Side-chain replacements in a minibinder against an Imm50 family immunity protein

The target is an Imm50 family immunity protein from Burkholderiaceae.

Target sequence: MKLVELAGAELLRRVFSYSPTTEKIDLFDISLKRDGKVFVANFDLIDQIPDRPPEKWKNFNRCRVGIYCAVVSELQVLGWNARNISTLCITKVSDKYGVRITGESLEIKFLCQFISLTGPTVYLDEE

Starting binder sequence: SKREENIAKFKQAARQTVPFLKYLAGTNVDDVAREVERLLEGGEYEGVLRVLDRAADERLSDEDMRRVLHKHIRRAQEYLEQ

Co-folded model of the target and the binder:
């Protein structure tokens, strides 16, 4: 399942001429909330930035997106580290979504009933 | 037909929004569920959207939760507009 297919992906579809992939992401943070059993992840798309940006978006080299997942079950989180270069996979499993984020040492997996996209936003990483 | 398929997708998406609202609100929403079903059975699809939008605004105090539910309502609406 592609990011452009998620609820809330209207801006993403507008600012990219292609369907960006999640094979390589830079995962910055995850958040868990008991109310609504919510998992949130925010990440950059590695080597993918908007090629049809609105006029207000100038000088940028990074594109940040997120996922908001609700009614989460069977959550496992292993190997969280300071750097989380990962692959995000979203699959339709019956009437739910299976979400996996995997990296060298990182393993995150869960089921959720609802998923939506947050962002995209852009920024300049000047280091 | 294409139109009948899109209406079926709309109905499914609209019905799924009610349990999502319940989970996010953490309260009983049976009144919303009954009104959505009544409007769906009557073919009043724009009324379904108005009821769901109102419920999101009235039942969810968290701005992010309201925004997320509205995203799902807009996704359902896209089926009607195809």
């Amino acid at each position: 399942m592609k990011l452009v297919e998620l609820a809330g992906a209207e801006l993403l579809r507008r600012v990219f001429s292609y369907s960006p992939t999640t094979e390589k992401i830079d995962l910055f943070d995850i958040s868990l909330k008991r109310d609504g059993k919510v998992f949130v992840a925010n990440f950059d798309l590695i080597d993918q930035i908007p090629d049809r940006p609105p006029e207000k978006w100038k000088n940028f080299n990074r594109c940040r997106v997120g996922i908001y997942c609700a009614v989460v079950s069977e959550l496992q989180v292993l190997g969280w580290n300071a750097r989380n270069i990962s692959t995000l996979c979203i699959t339709k499993v019956s009437d739910k979504y299976g979400v996996r984020i995997t990296g060298e040492s990182l393993e995150i997996k869960f089921l959720c009933q609802f998923i939506s996209l947050t962002g995209p936003t852009v920024y300049l990483d000047e280091e | 037909s294409k139109r009948e398929e899109n209406i079926a997708k709309f109905k499914q998406a609209a019905r799924q929004t009610v349990p999502f609202l319940k989970y996010l609100a953490g309260t009983n929403v049976d009144d919303v569920a009954r009104e959505v079903e009544r409007l769906l059975e009557g073919g009043e699809y724009e009324g379904v959207l108005r009821v769901l939008d109102r419920a999101a605004d009235e039942r969810l105090s968290d701005e992010d939760m309201r925004r997320v539910l509205h995203k799902h309502i807009r996704r359902a609406q896209e089926y009607l507009e195809q």

Nothing here rests on measurement; every structure and every outcome is a computed prediction.

Q: The first trial makes F20N/K71R, in binder helices 1 and 4. The starting design cannot be placed reliably on the target, so neither old residue has known contacts. What is the consequence for binding?

A: Predicted binding is reduced. The variant cannot be placed either, so no contact explains the result. The start remains the working design.

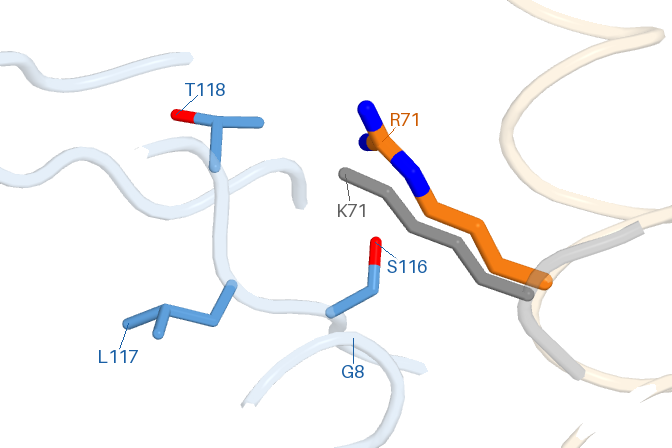
K71R near target G8, S116, L117 and T118, with the old side chain gray, the new one orange and target residues blue. Each close-up shows one of several predicted models, with close polar atoms joined by dashes; the text goes by what most predictions agree on, which may be fewer bonds.

Q: Suppose M65E puts a charged glutamate in helix 4, replacing a methionine whose contacts are likewise unknown. What happens to binding?

A: Predicted binding increases greatly, and M65E enters the working design. The binder now takes a definite position, with E65 just grazing target Y68. So light a contact hardly explains the gain, though a negative charge may suit a site bordered by basic target residues such as R34.

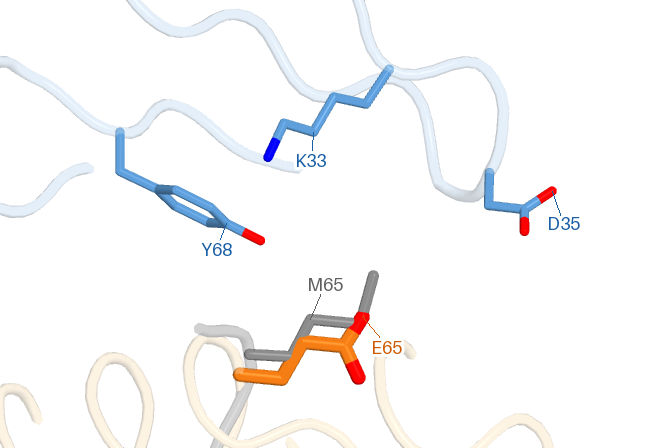
M65E with target K33, D35 and Y68.

Q: Binder F20 lies against target A70 and F114. Binder K71 rests on target A7 and G8 and hydrogen-bonds to the backbone of target L117. Does F20M/K71G impair binding?

A: Yes, modelled binding is impaired, and neither replacement is kept. M20 holds target F114 but loses A70, while G71 only brushes target A7 and G8. Elsewhere, binder Y23 reaches target A70, binder H72 hydrogen-bonds to target S116, and binder E78 meets target E10. These gains apparently cannot offset thinner packing at position 20 or glycine's tendency to loosen a helix.

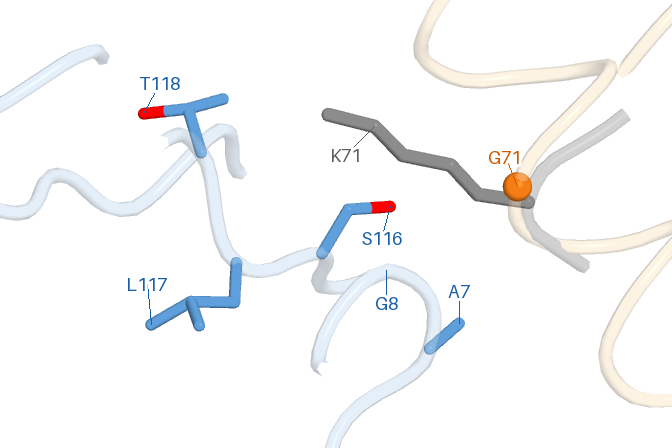
K71G with target A7, G8, S116, L117 and T118.

Q: In helix 1, F20 covers target A70 and F114, and Y23, one turn along, leans on target V71. Does F20T/Y23M undermine what the working design does well?

A: Yes, it is predicted to undermine binding severely, and the pair is dropped. The binder no longer has a dependable position. Removing two neighbouring rings probably strips too much nonpolar surface from this helix face, though the trial cannot divide the blame.

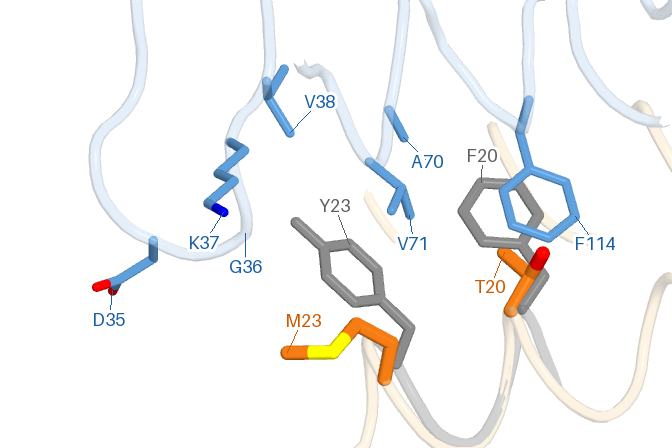
F20T/Y23M laid onto the earlier design's pose, with target K37, V38, A70, V71 and F114.

Q: F20W alone enlarges the helix 1 ring that meets target A70 and F114. How would you characterise its effect?

A: Unfavourable: computed binding suffers, and F20 stays. The binder adopts a different pose, with W20 against target E10, L11 and R14. The indole may be too bulky for the original site.

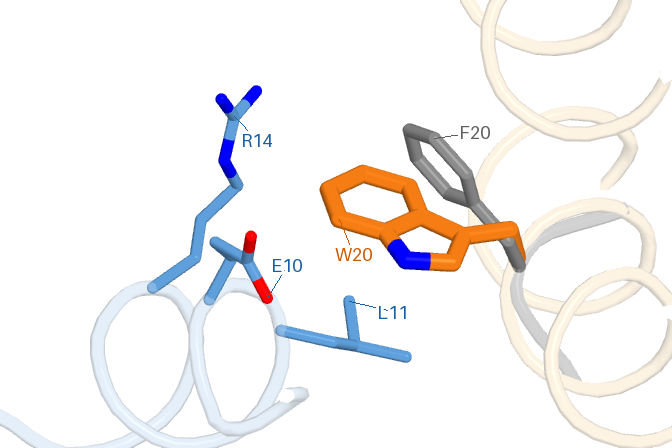
F20W with target E10, L11 and R14, the old binder laid onto the new pose.

Q: Binder Y23 contacts target V71, while binder R74, in helix 4, only skims target E10. Will the target be bound less tightly after Y23M/R74E?

A: Yes, far less tightly by prediction, so the working design stands. No reliable complex emerges. The lost ring could be responsible, as could a new negative charge near target E10.

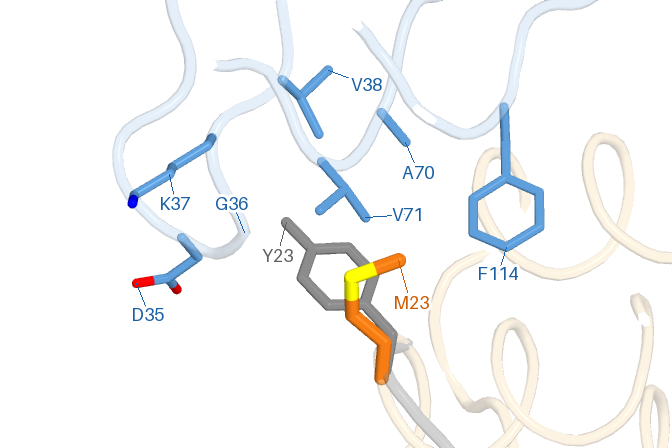
Y23M laid onto the earlier design's pose, with target K37, V38, A70, V71 and F114.

Q: Binder E78, in helix 4, forms a salt bridge with target R13 but sits near the like-charged target E10. What is the binding consequence of E78K?

A: Expected binding is reduced, and E78 is retained. K78 now lies close to the positive target R13. Reversing the charge seems to exchange one repulsion for another while giving up the salt bridge.

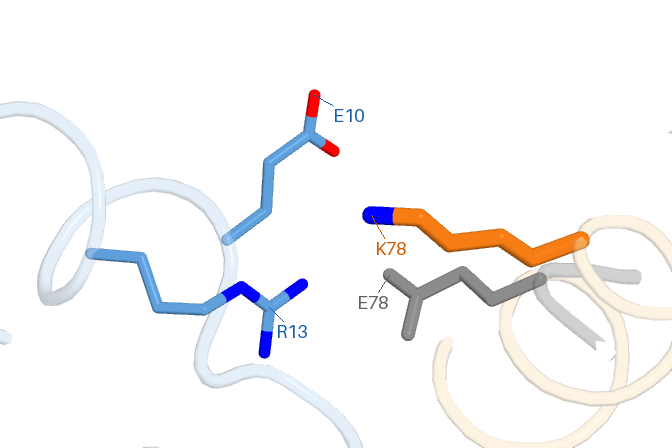
E78K with target E10 and R13.

Q: Suppose Y23M is made by itself, replacing the helix 1 tyrosine that rests on target V71. What happens to binding?

A: Predicted binding decreases sharply, and the replacement is discarded. The binder's placement becomes uncertain, suggesting that a flexible chain cannot substitute for a flat, rigid ring here. This alone could account for the poor showing of both earlier pairs containing Y23M.

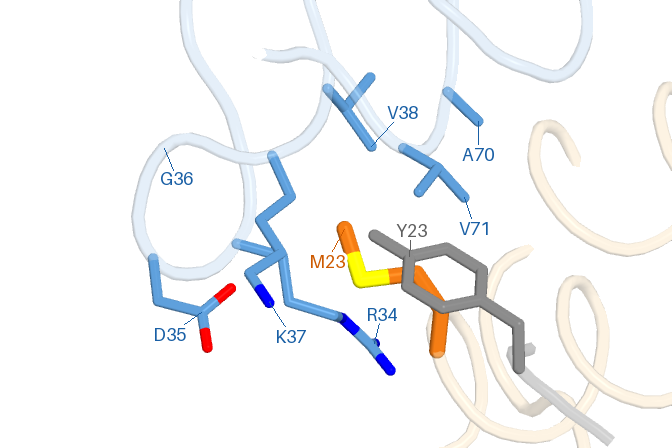
Y23M with target R34, K37, V38, A70 and V71.

Q: In helix 4, R75 hydrogen-bonds to the backbone of target E5 and lies over target A7. Does R75P impair binding?

A: Yes, modelled binding is badly impaired, and proline is not adopted. No trustworthy pose remains. Besides removing arginine's reach, proline lacks the amide hydrogen that a helix uses for its own bonding, so it probably distorts helix 4.

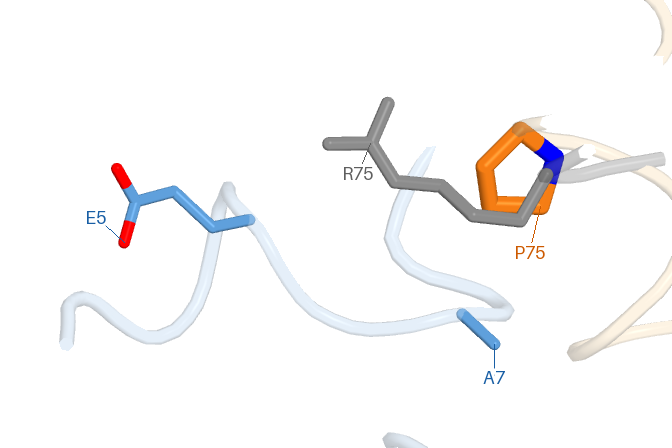
R75P laid onto the earlier design's pose, with target E5 and A7.

Q: Also in helix 4, H72 sits against target A7 and S116, and E78 pairs with target R13 close to target E10. Does H72M/E78L undermine the working design?

A: Yes, it greatly undermines predicted binding and is set aside. The variant finds no settled position. Two nonpolar side chains may be a poor match for this partly polar, charged surface, but their separate effects are unknown.

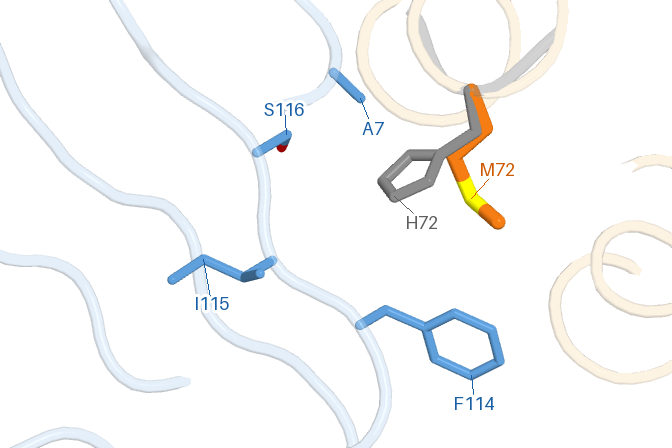
H72M laid onto the earlier design's pose, with target A7, F114, I115 and S116.

Q: F20V/Y23F shrinks the binder residue covering target A70 and F114 and removes the hydroxyl from the one touching target V71. How would you characterise the effect?

A: Very unfavourable: computed binding suffers heavily, and the working design is unchanged. The complex cannot be modelled with confidence. Valine is short, branched and poorly suited to helices, making it the likelier cause, though the pair does not isolate it.

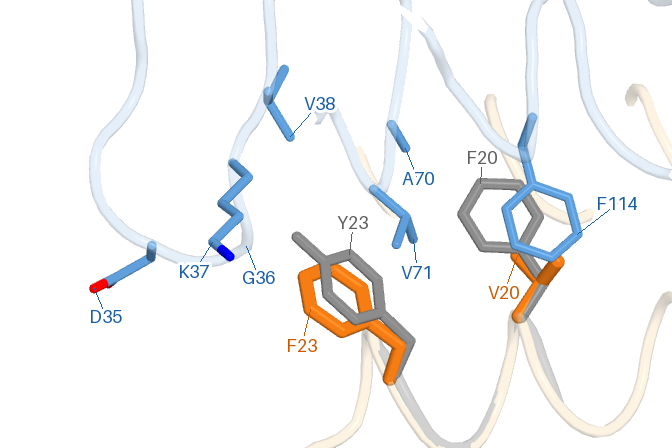
F20V/Y23F laid onto the earlier design's pose, with target K37, V38, A70, V71 and F114.

Q: Binder G26 lies in a loop and has no lasting contact with the target. Will the target be bound less tightly after G26N?

A: No, about equally tightly in the prediction, and the working design keeps G26. N26 finds no consistent partner either, which is probably why the change matters little.

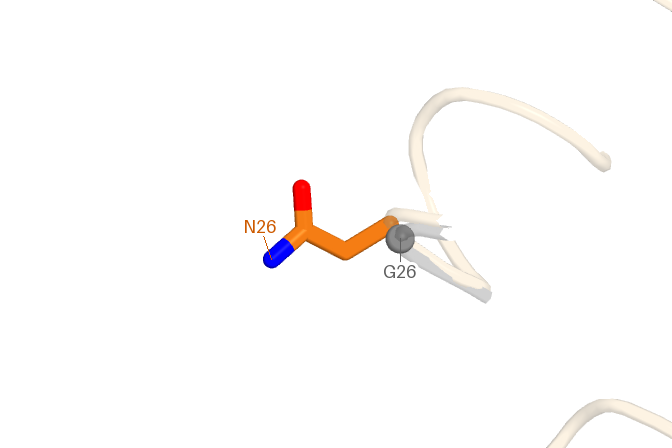
G26N, with no target residue close enough to be drawn.

Q: Binder Y23 touches target V71, and binder R75 meets target A7 and hydrogen-bonds to the backbone of target E5. What is the binding consequence of Y23F/R75H?

A: Predicted binding is enhanced, and both replacements join the working design. F23 nestles among target R34, K37, V38, A70 and V71, and its backbone hydrogen-bonds to R34. H75 keeps target A7 without the bond to E5, and binder K71 loses its contact with A7. Shedding the hydroxyl plausibly lets the ring settle deeper among nonpolar groups, although R75H may share the credit.

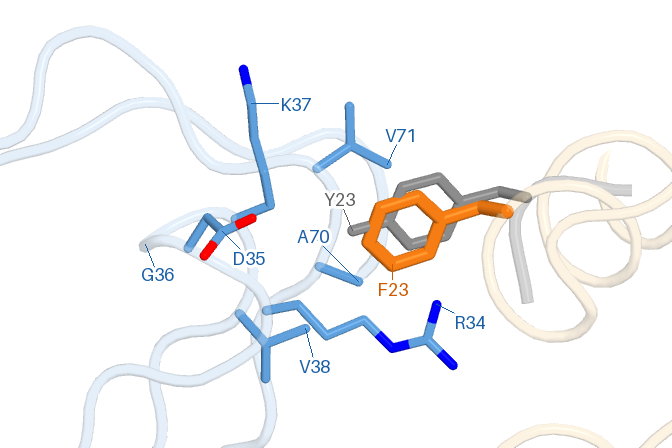
Y23F with target R34, K37, V38, A70 and V71.

Q: Binder F20 still lies on target A70 and F114, and binder V68, in helix 4, presses against target Y68. Suppose F20V/V68M is introduced: what happens to binding?

A: Expected binding decreases steeply, and neither change is carried forward. The binder has no clear placement. Both variants containing F20V have behaved this way, which casts suspicion on that replacement without clearing V68M.

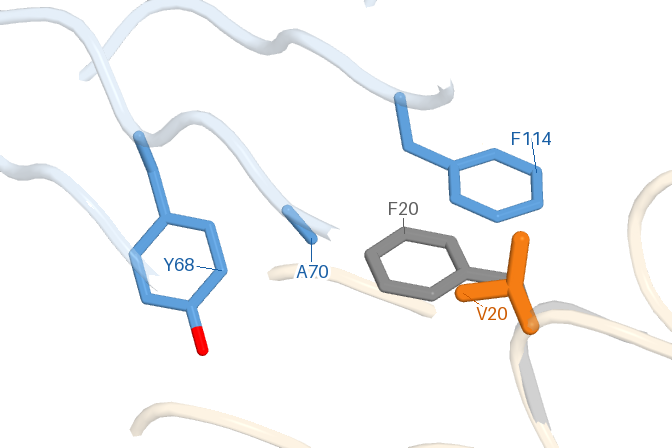
F20V laid onto the earlier design's pose, with target Y68, A70 and F114.

Q: F20L alone swaps the binder ring on target A70 and F114 for a smaller side chain that favours helices. Does it impair binding?

A: Yes, predicted binding is severely impaired, so F20 remains. The pose is no longer dependable. In this version of the binder, leucine may cover too little of the patch to hold helix 1 in place.

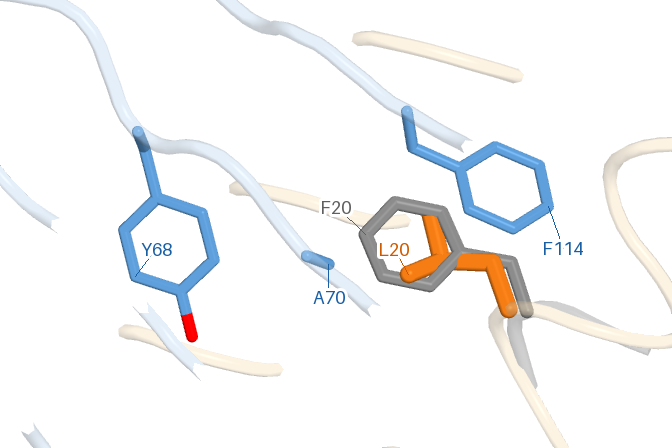
F20L with target Y68, A70 and F114.

Q: In helix 4, K71 now contacts target G8 and hydrogen-bonds to the backbone of target L117. Does K71A undermine what the working design does well?

A: No, it is predicted to build on it, and K71A is kept. A71 makes only glancing contact with target A7 and G8, but binder P19 now meets target F114, binder V68 reaches target S116, and binder H72 hydrogen-bonds to that serine. A short side chain may let the surfaces fit more closely. Alanine also supports a helix better than the glycine tried earlier alongside F20M.

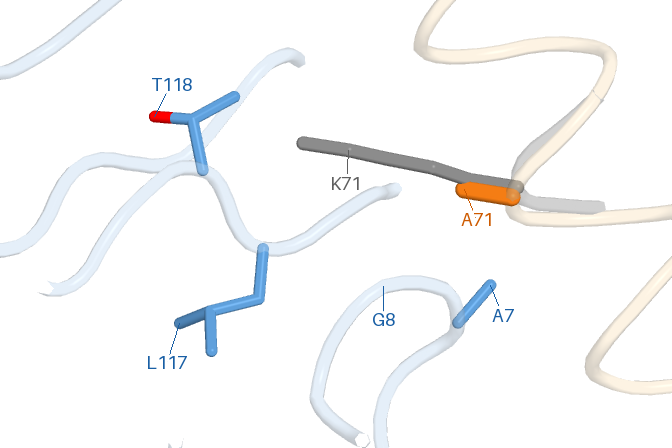
K71A with target A7, G8, L117 and T118.

Q: Binder F23 sits among target K37, V38, A70 and V71, with its backbone hydrogen-bonded to target R34. Binder H72 touches target A7 and hydrogen-bonds to target S116 and the backbone of I115. How would you characterise F23V/H72L?

A: Strongly unfavourable: modelled binding suffers, and the pair is rejected. No convincing arrangement survives. Valine probably cannot fill the ring's space, and leucine's side chain cannot form histidine's hydrogen bonds; either loss might be enough.

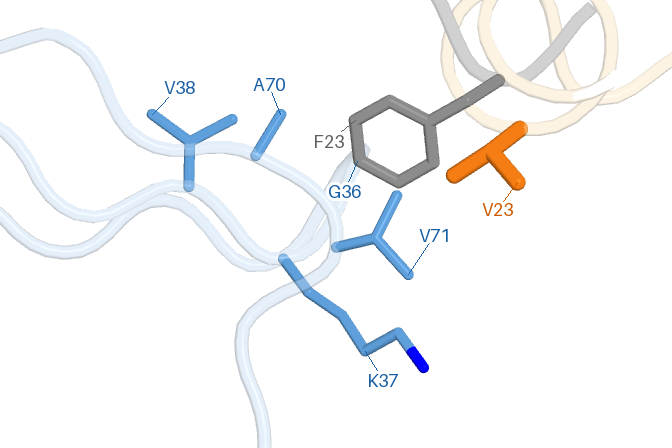
F23V with target G36, K37, V38, A70 and V71.

Q: In helix 1, P19 touches target F114, while F20 spans target A70 and F114. Will the target be bound less tightly after P19L/F20L?

A: No, more tightly by prediction, and both enter the working design. L20 rests on target F114, and L19 lightly brushes target Q113 and F114. Binder Q16 gains a hydrogen bond to target Q113. Binder H72 trades its hydrogen bonds for packing against target F114 and S116, and binder V68 loses S116.

F20L alone did badly, so its surroundings evidently matter. Removing proline may relax helix 1 into a shape where leucine fits. However, K71A has also arrived since that trial, so the rescue cannot be assigned to P19L alone.

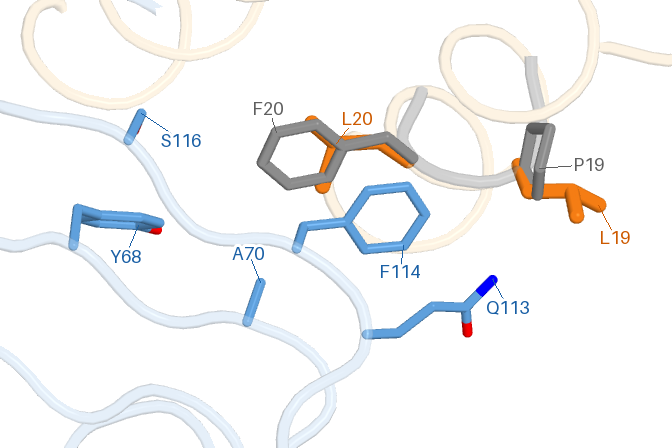
P19L/F20L with target Y68, A70, Q113, F114 and S116.

Q: Binder F23 contacts target K37, V38, A70 and V71 and hydrogen-bonds through its backbone to target R34, while binder V68 lies against target Y68. What is the binding consequence of F23Y/V68W?

A: Computed binding is greatly reduced, and the working design stands. Y23 touches target R34, V38 and V71 but loses K37, A70 and the backbone hydrogen bond. W68 still meets target Y68. The hydroxyl may keep the ring from seating fully, consistent with the Y23F/R75H trial, though tryptophan's bulk could also contribute.

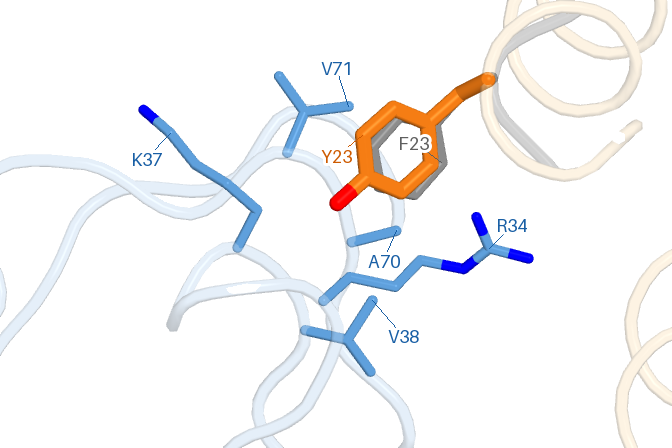
F23Y with target R34, K37, V38, A70 and V71.

The best design of the series carries P19L/F20L/Y23F/M65E/K71A/R75H. It ranks far above the start, and its interface is predicted with confidence.

Final binder sequence: SKREENIAKFKQAARQTVLLLKFLAGTNVDDVAREVERLLEGGEYEGVLRVLDRAADERLSDEDERRVLHAHIRHAQEYLEQ

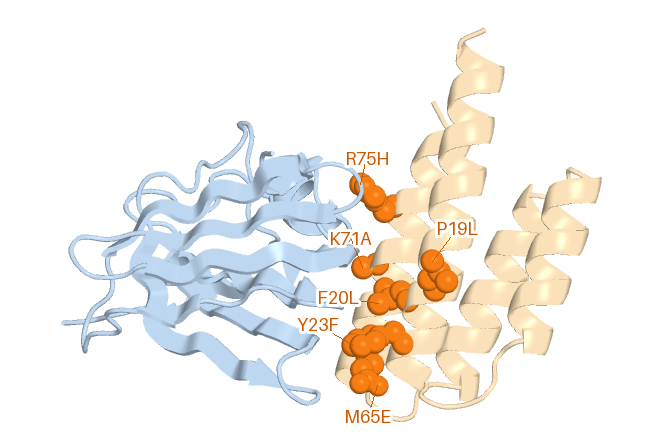
The whole final complex, with the target pale blue, the binder pale orange and the side chains that differ from the start as orange spheres.

The predictions favour a binder that presents helices 1 and 4 to this target. On helix 1, they prefer phenylalanine at position 23, set among target K37, V38, A70 and V71, with the backbones of binder F23 and L24 hydrogen-bonded to target R34. Position 20 calls for a fairly large nonpolar side chain on target F114: phenylalanine serves beside binder P19, while leucine does well only in the design that also has L19 and A71. Binder Q16 adds a hydrogen bond to target Q113.

On helix 4, the predictions favour glutamate at 65, which gives the largest gain and forms a salt bridge with target R34 in the final complex, and glutamate at 78, paired with target R13. Between them, the best design has valine at 68 against target Y68, a small alanine at 71, histidine at 72 on target A7, F114 and S116, and histidine at 75 on target A7. The preferences for V68, H72 and H75 rest only on paired replacements.

The predictions argue against methionine at binder position 23, tryptophan at 20, proline at 75 and lysine at 78. Less certainly, because these came in pairs, they also disfavour short side chains at 20 or 23, a return to tyrosine at 23, larger residues at 68, glycine at 71 and nonpolar replacements at 72.